# Shaping a minibinder against a Mesorhizobium thioesterase

A tyrosine stands at one end of an accessible β-strand in the target, a thioesterase from Mesorhizobium. Together with a nearby loop, its ring offers a surface for a nonpolar side chain. The strand itself offers backbone hydrogen bonds, and a neighbouring helix completes the site. All structures and binding effects described here are predicted by computation, and none has been measured.

Target sequence: MSIASPFISEPMEIQREWCGAAEQLANAYYNVVFDRGAEGAFESLGMGTGYTQRRGLSFYTAEAHVCFIRPLHAGDQVVVKFQILDFDEKRIRSYQEIHHLDGWLAATTEVMSLHVDLDGPRVVPFPDDVKERLDAMAAAHATLPLPERAGRHIEIS

Starting minibinder, 66 residues: MKKPKVFPGEDPGSAIVVFPKEEDSDDPLAAVEIDTKDGSQRFRATGLLPPKLLDEAAIAYQEKLN

Predicted starting complex, target first:
């Protein structure tokens, strides 16, 4: 079975309500685009819609480093590319890029996500089924070149 | 959801967004440290909260700048 390497989101349109002056996407709303763009990747790991309701488990962004490269504007069409950089029993370090459909890079983020049991709350290991999917996705993504903007002092210790 | 408070950080362009436990409480539920440099932002969260905490902190910070 083929695993997308990197994972690539469905196209998204930059919404006018995310924009400020000159119809430019405000810096804060790049995080919304990244979050929406990563949803399919987390779904394929088994941590998608209903994960929290069924299992009482979630994941949480502990740290992020966003680089803004080229401004996006209302109406722009983009995709998000997602790759796993590193993981352990309870944490994922990931990297995402927002690409305009014309092919240019708009922004990047490197993220550390923690897996959480909400009945604490506390950081807990991934369930075995999720861990297996994580192993497979990370192996597929390990064939990708190391991104230029990865490794900016976000580490799993 | 409690309304977050935005405080200046140690460096220019940095901030700490605090999500209080109660409205007008000094007891934080969570906080997000935001450091802004030319062309980038770094976010560091404390506390264990739902996945959208970073988005909400970034938006609160953006609104204070405006």
């Amino acid at each position: 079975m083929s695993i997308a390497s990197p994972f690539i989101s469905e196209p998204m349109e930059i919404q006018r309500e995310w924009c400020g002056a000159a119809e430019q996407l405000a810096n804060a709303y790049y995080n919304v685009v990244f979050d929406r763009g990563a949803e399919g990747a987390f779904e394929s790991l088994g941590m998608g819609t209903g994960y929290t309701q069924r299992r009482g488990l979630s994941f949480y962004t502990a740290e992020a480093h966003v680089c803004f490269i080229r401004p996006l504007h209302a109406g722009d069409q983009v995709v998000v590319k997602f790759q796993i950089l590193d993981f352990d029993e309870k944490r994922i370090r990931s990297y995402q890029e927002i690409h305009h459909l014309d092919g240019w890079l708009a922004a990047t983020t490197e993220v550390m996500s923690l897996h959480v049991d909400l009945d604490g709350p506390r950081v807990v290991p991934f369930p075995d089924d999720v861990k297996e999917r994580l192993d497979a996705m990370a192996a597929a993504h390990a064939t990708l070149p190391l991104p230029e903007r990865a490794g900016r002092h976000i580490e799993i210790s | 959801m409690k309304k977050p408070k935005v405080f200046p950080g140690e460096d220019p362009g940095s901030a700490i967004v605090v999500f209080p436990k109660e409205e007008d409480s000094d007891d934080p539920l969570a906080a997000v440290e935001i450091d802004t440099k030319d062309g980038s932002q770094r976010f560091r969260a404390t506390g264990l909260l739902p996945p959208k905490l970073l988005d909400e902190a970034a938006i609160a910070y953006q609104e204070k700048l405006n």

The tyrosine is target Tyr60, and binder Leu48 rests against it. Binder Gly39, Gln41, Phe43 and Ala45 form backbone hydrogen bonds with target Phe68, Val66, Ala64 and Ala62, respectively, while the binder's helix meets the target around Ala28, Tyr29 and Asn31. Each round modifies the best design so far, called the reference, and is judged against it.

## Round 1: Leu48→Phe

The variant and the reference are predicted to bind about equally well. In the binder's loop, leucine contacts target Tyr60, Val116, Pro121 and Arg122, whereas phenylalanine keeps only Pro121. A new contact between binder Pro51 and target Phe59 may offset the losses. The starting design remains the reference.

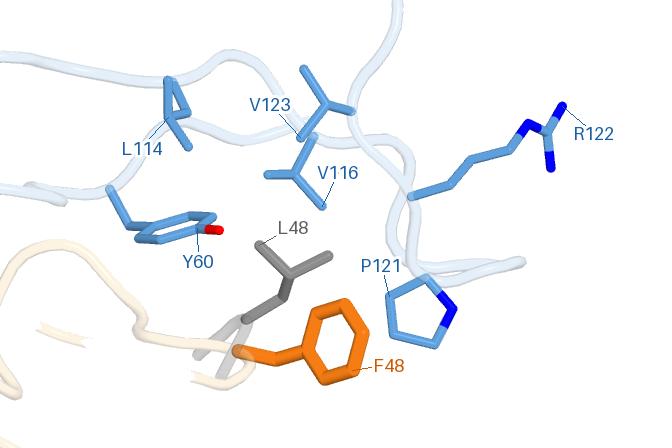
Leu48→Phe, with the old side chain in gray, the new one in orange, and target residues including Tyr60, Val116 and Pro121 in blue. In every panel, a dashed line is a polar contact in that particular model; the text follows the consensus of the predictions, so the two can differ.

## Round 2: Leu53→Glu

Introducing Leu53→Glu is expected to lower binding sharply. Leu53, in the binder's helix, has no consistent target contact, yet the variant cannot be placed reliably on the target. The contacts do not explain this, although a charge here might disturb the binder's own packing. Leucine stays.

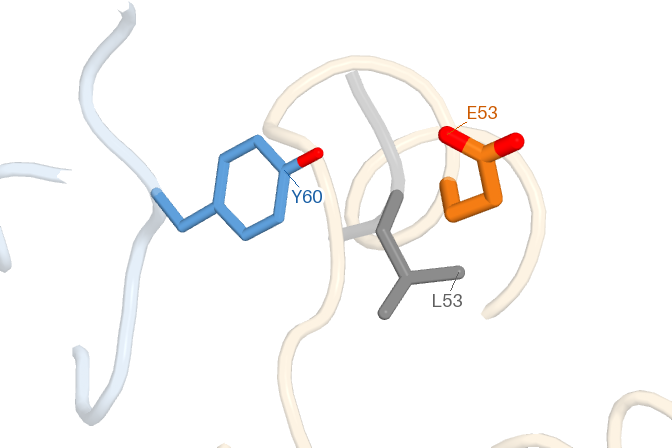
Leu53→Glu, shown with target Tyr60.

## Round 3: Arg42→Glu and Asp55→Glu

Predicted affinity after these replacements is greatly reduced. In the reference, binder Arg42 lies against target His65, and binder Asp55 touches target Asn31 close to the like-charged Asp35. The variant has no dependable binding mode and is dropped. Glutamate reverses the charge on the strand and preserves a possible repulsion on the helix, so either replacement could be responsible.

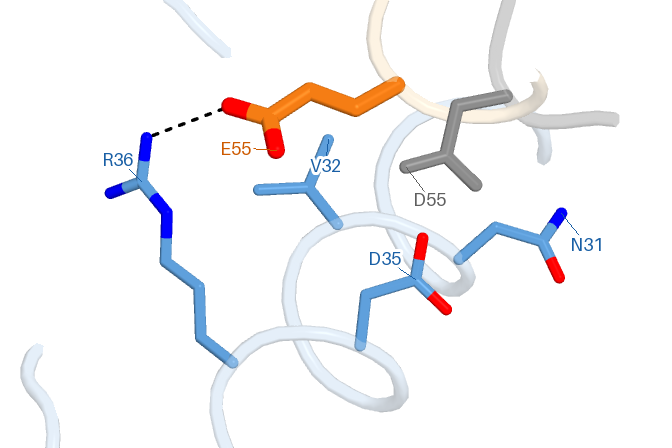
Asp55→Glu, shown with target Asn31, Val32, Asp35 and Arg36.

## Round 4: Pro50→Gln and Ile59→Met

The computed outcome, relative to the reference, is a large loss. Pro50 in the binder's loop only grazes target Tyr60, while Ile59 in its helix meets target Tyr29. With both replaced, the binder's position becomes uncertain. Removing proline may loosen the loop, but that cannot be separated from the effect of methionine. Neither replacement is kept.

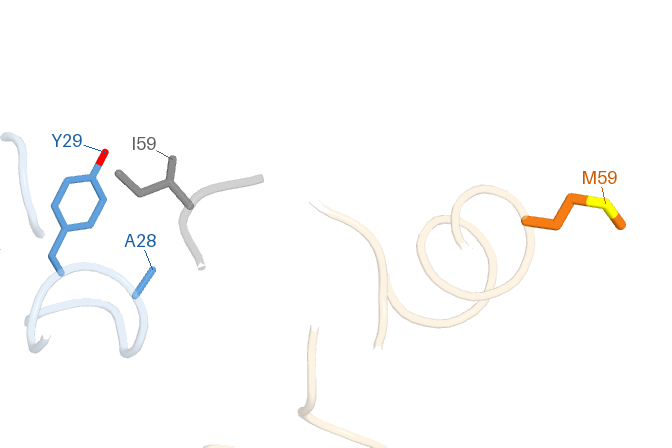
Ile59→Met near target Ala28 and Tyr29, with the variant laid onto the reference pose.

## Round 5: Gly39→Lys

This variant's modelled affinity falls steeply. Binder Gly39, just before the pairing strand, makes a backbone hydrogen bond with target Phe68, and no clear complex emerges with lysine. Glycine allows backbone angles that other residues resist, which may be what this loop requires. It is retained.

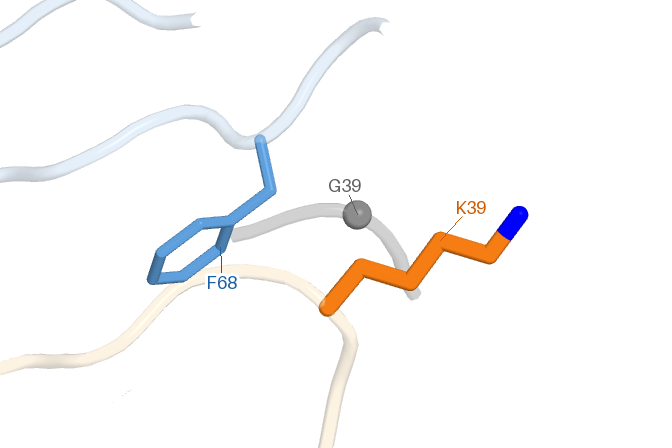
Gly39→Lys, shown with target Phe68.

## Round 6: Arg42→Val and Ala58→Asn

In the prediction, this pair seems to hurt binding badly. Binder Arg42 and Ala58 originally touch target His65 and Ala28, respectively, but the variant's contacts cannot be assigned. Valine suits a strand yet lacks arginine's reach, and asparagine brings a polar amide toward a methyl group. Either could matter, and both are discarded.

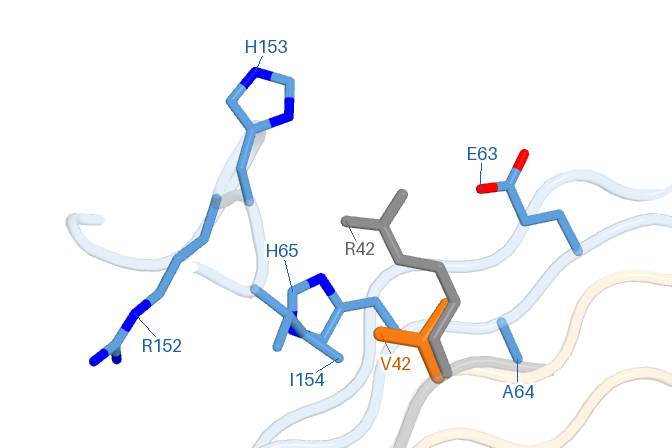
Arg42→Val, shown with target residues including Glu63, His65 and Arg152.

## Round 7: Gln41→Leu and Arg42→Gln

The variant is predicted to bind far more weakly than the reference. Binder Gln41 pairs with the backbone of target Val66 and leans on Phe68, while binder Arg42 meets target His65. Both new residues could in principle make backbone hydrogen bonds, yet the binder finds no well-defined position, suggesting that the strand's side chains also count. The reference stands.

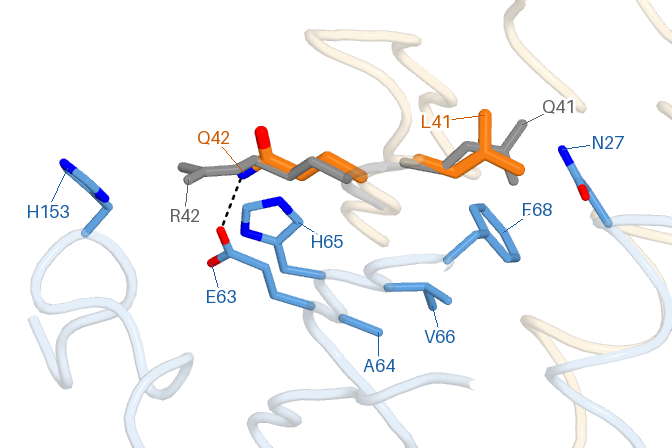
Gln41→Leu and Arg42→Gln, shown with target residues including His65, Val66 and Phe68.

## Round 8: Phe43→Met and Leu53→Ile

Introducing this pair is expected to weaken binding greatly. On the binder's strand, Phe43 covers target Ala64 and Val66, whereas binder Leu53 has no steady partner. The variant's interface is unresolved, and it is set aside. Flexible methionine may be a poor substitute for a flat ring, or isoleucine may unsettle the helix.

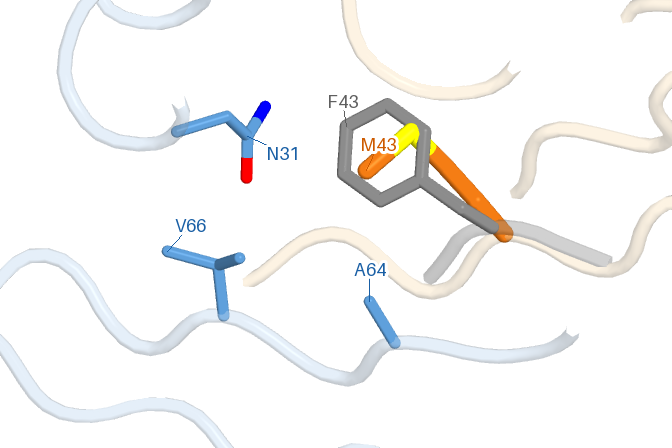
Phe43→Met, shown with target Asn31, Ala64 and Val66.

## Round 9: Ala58→Ile

Computed affinity after Ala58→Ile is much reduced. The binder's alanine fits against target Ala28, but isoleucine yields no trustworthy arrangement of the two proteins. Isoleucine branches at its β-carbon, and bulk so close to the helix backbone may be hard to accommodate. The replacement is not kept.

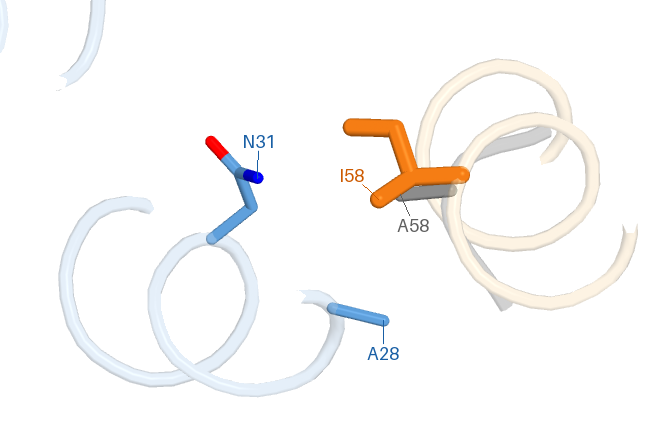
Ala58→Ile, shown with target Ala28 and Asn31.

## Round 10: Asp55→Leu and Ile59→Leu

The predicted outcome against the reference is a gain. Binder Asp55 touches target Asn31 near the negative Asp35, whereas Leu55 lies against target Ala28, Tyr29 and Val32. Binder Leu59 keeps isoleucine's contact with target Tyr29 and adds Ala28. Relief of repulsion and better nonpolar packing are plausible causes, though neither replacement is tested alone here.

Elsewhere, binder Leu49 gains a backbone hydrogen bond with target Thr61, and binder Ser40 and Pro50 settle against target His65 and Tyr60. The salt bridge from binder Arg44 to target Glu63 disappears, as do the contacts of binder Phe43 and Leu54 with target Val66 and Thr61. The variant becomes the reference.

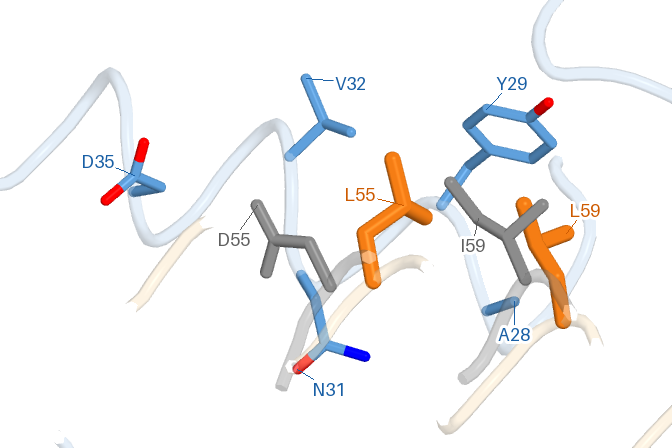
Asp55→Leu and Ile59→Leu, shown with target Ala28, Tyr29, Asn31, Val32 and Asp35.

## Round 11: Leu49→Tyr

This variant's modelled affinity decreases. The loop residue trades its backbone hydrogen bond with target Thr61 for a contact with target Pro121. Binder Leu48 and Leu54 gain contacts, but binder Ser40 and Pro50 lose theirs with target His65 and Tyr60. Accommodating the ring may pull the loop out of position, so Leu49 stays.

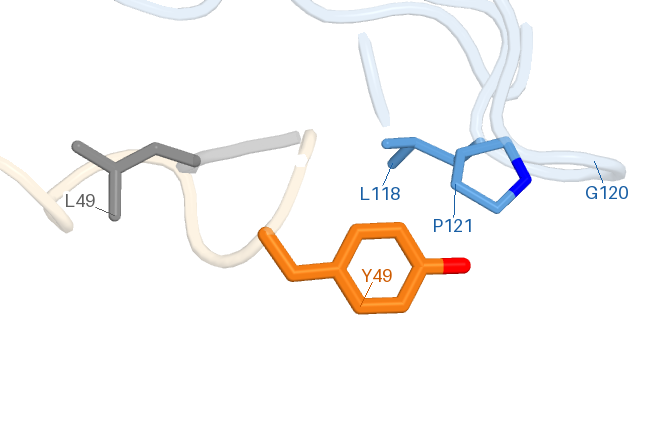
Leu49→Tyr near target Leu118, Gly120 and Pro121, with the old binder laid onto the new pose.

## Round 12: Pro50→Val

This replacement seems to do serious harm to predicted binding. Binder Pro50 rests on target Tyr60 in the reference, while the valine variant has no convincing placement. Since valine is also small and nonpolar, proline's restraint on the loop backbone is probably what matters. Proline is retained.

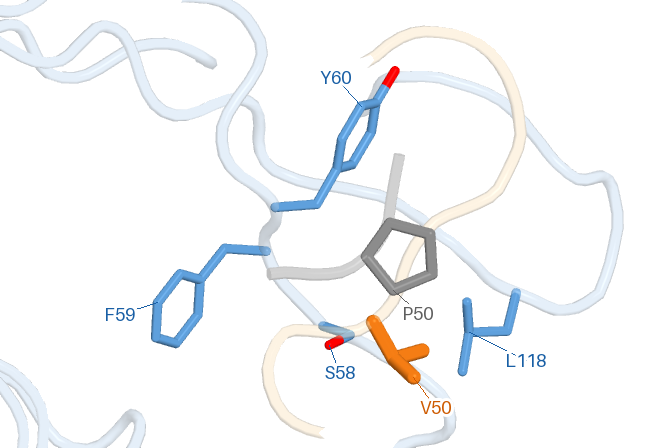
Pro50→Val, shown with target Ser58, Phe59, Tyr60 and Leu118.

## Round 13: Leu49→Met and Leu54→Ser

Compared with the reference, the variant is predicted to bind much more weakly. Binder Leu49 bonds to the backbone of target Thr61, and binder Leu54 contacts target Asn31. After the replacements, the complex is too uncertain to interpret. Serine strips nonpolar surface from the helix, and methionine may alter the loop's packing. Neither is carried forward.

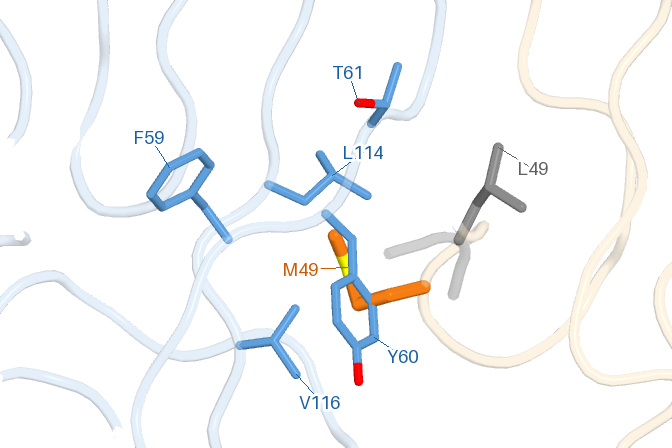
Leu49→Met near target Phe59, Tyr60 and Thr61, with the variant laid onto the reference pose.

## Round 14: Ala58→Leu

Introducing Ala58→Leu is expected to raise binding. Leucine keeps alanine's contact with target Ala28 and also reaches Asn31. Binder Phe43 gains target Asn31 and Thr61, and binder Leu48 gains target Arg122, although the losses include the backbone bond from binder Leu49 to target Thr61.

Leucine branches farther from the backbone than isoleucine and suits a helix better, which may explain the contrast with round 9. The comparison is imperfect because binder positions 55 and 59 have changed since then. Leu58 joins the reference.

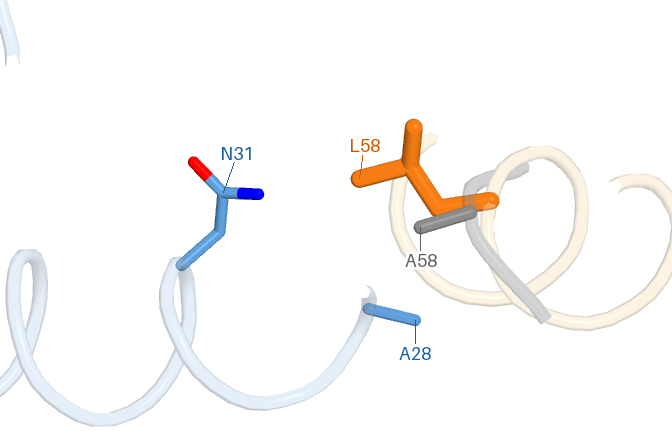
Ala58→Leu, shown with target Ala28 and Asn31.

## Round 15: Leu54→Ser and Leu59→Tyr

Predicted affinity after this pair is sharply reduced. Binder Leu54 now touches target Thr61, and binder Leu59 covers target Ala28 and Tyr29. The variant lacks a reliable docking position and is rejected. Serine at 54 also appears in round 13, which casts suspicion on it, but the bulky tyrosine could equally crowd the interface.

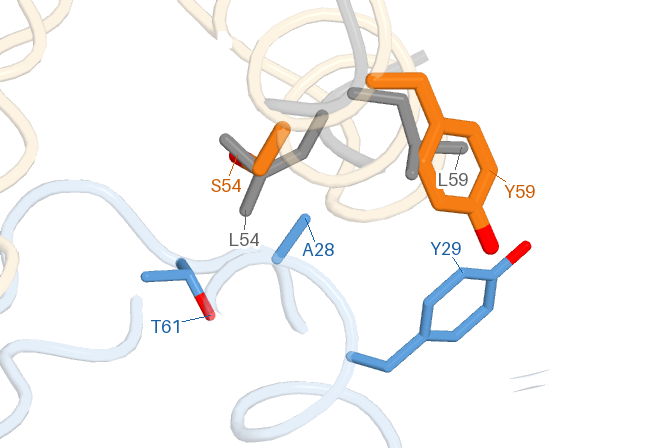
Leu54→Ser and Leu59→Tyr near target Ala28, Tyr29 and Thr61, with the variant laid onto the reference pose.

## Round 16: Arg42→Ser and Pro50→Val

The computed outcome is a heavy loss relative to the reference. The contacts of binder Arg42 with target His65 and binder Pro50 with target Tyr60 give way to an ill-defined interface. Pro50→Val is damaging alone in round 12 and could account for this result, leaving serine's effect unknown. The reference is unchanged.

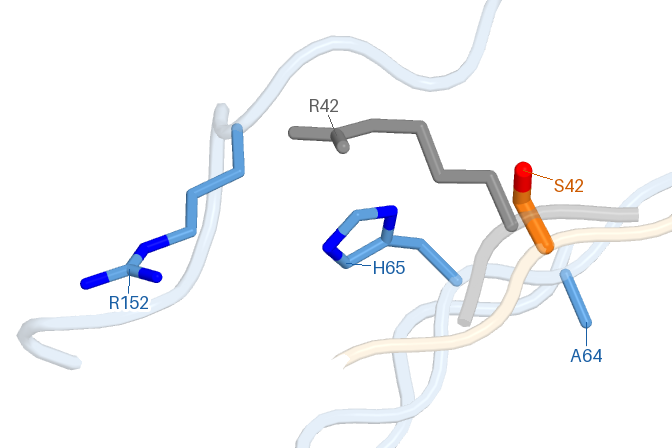
Arg42→Ser, shown with target Ala64, His65 and Arg152.

## Round 17: Leu55→Asn

This variant's predicted affinity drops greatly. Asparagine forms a hydrogen bond with target Asn31 but gives up leucine's packing against target Ala28, Tyr29 and Val32. Binder Phe43 and Leu48 also lose touch with target Asn31 and Val123, respectively. Because asparagine is neutral, Leu55 appears valuable for the surface it covers, beyond simply avoiding a negative charge. It stays.

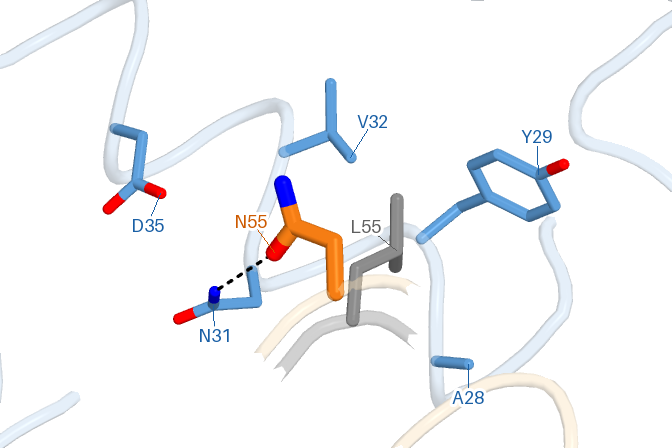
Leu55→Asn, shown with target Ala28, Tyr29, Asn31, Val32 and Asp35.

## Round 18: Leu49→Ser

As modelled, this replacement seems to hurt binding severely. Both leucine and serine merely brush target Tyr60, so direct contacts do not explain the loss. Leucine may help organize the binder's loop, and it is kept.

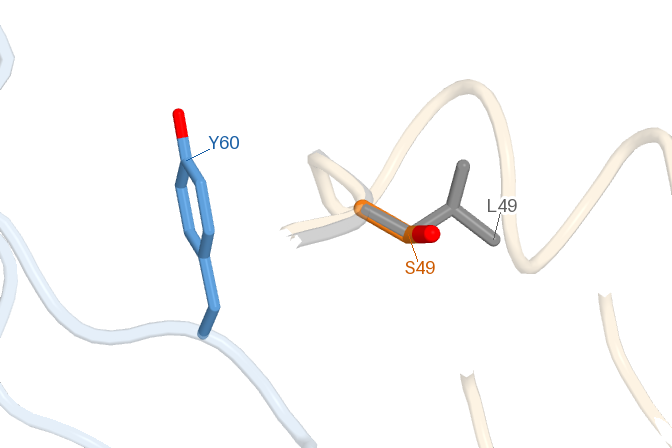
Leu49→Ser, shown with target Tyr60.

## The resulting design

The best design comes from round 14 and carries Asp55→Leu, Ala58→Leu and Ile59→Leu. It is predicted to bind far better than the starting design, and its interface is modelled with confidence.

Final sequence: MKKPKVFPGEDPGSAIVVFPKEEDSDDPLAAVEIDTKDGSQRFRATGLLPPKLLLEALLAYQEKLN

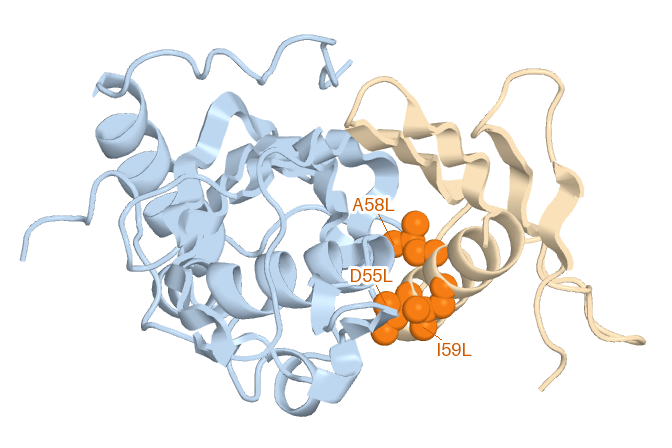
The final complex, with the target in pale blue, the binder in pale orange, and the side chains that differ from the start as orange spheres.

## What this target wants from a binder

The predictions favor a binder segment, positions 39 to 45, that pairs with the target backbone from Ala62 to Phe68. Glycine is preferred over lysine at 39. Binder Gln41, Arg42 and the aromatic Phe43 add side-chain packing, although their replacements are tested only in pairs.

In the binder's loop, the predictions favor a large nonpolar residue at 48, leucine at 49, and proline at 50 against target Tyr60. On the binder's helix, they favor leucines at 55, 58 and 59, together covering target Ala28, Tyr29, Asn31 and Val32. Flanking these, binder Leu54 meets target Thr61, and binder Gln62 hydrogen-bonds to the backbone of target Asn27 and Ala28.

They argue against a polar or acidic side chain at binder position 55 and, more tentatively, against β-branching at 58. They also discourage polar replacements for binder Leu49 and Leu53, which seem to matter despite having little direct contact with the target.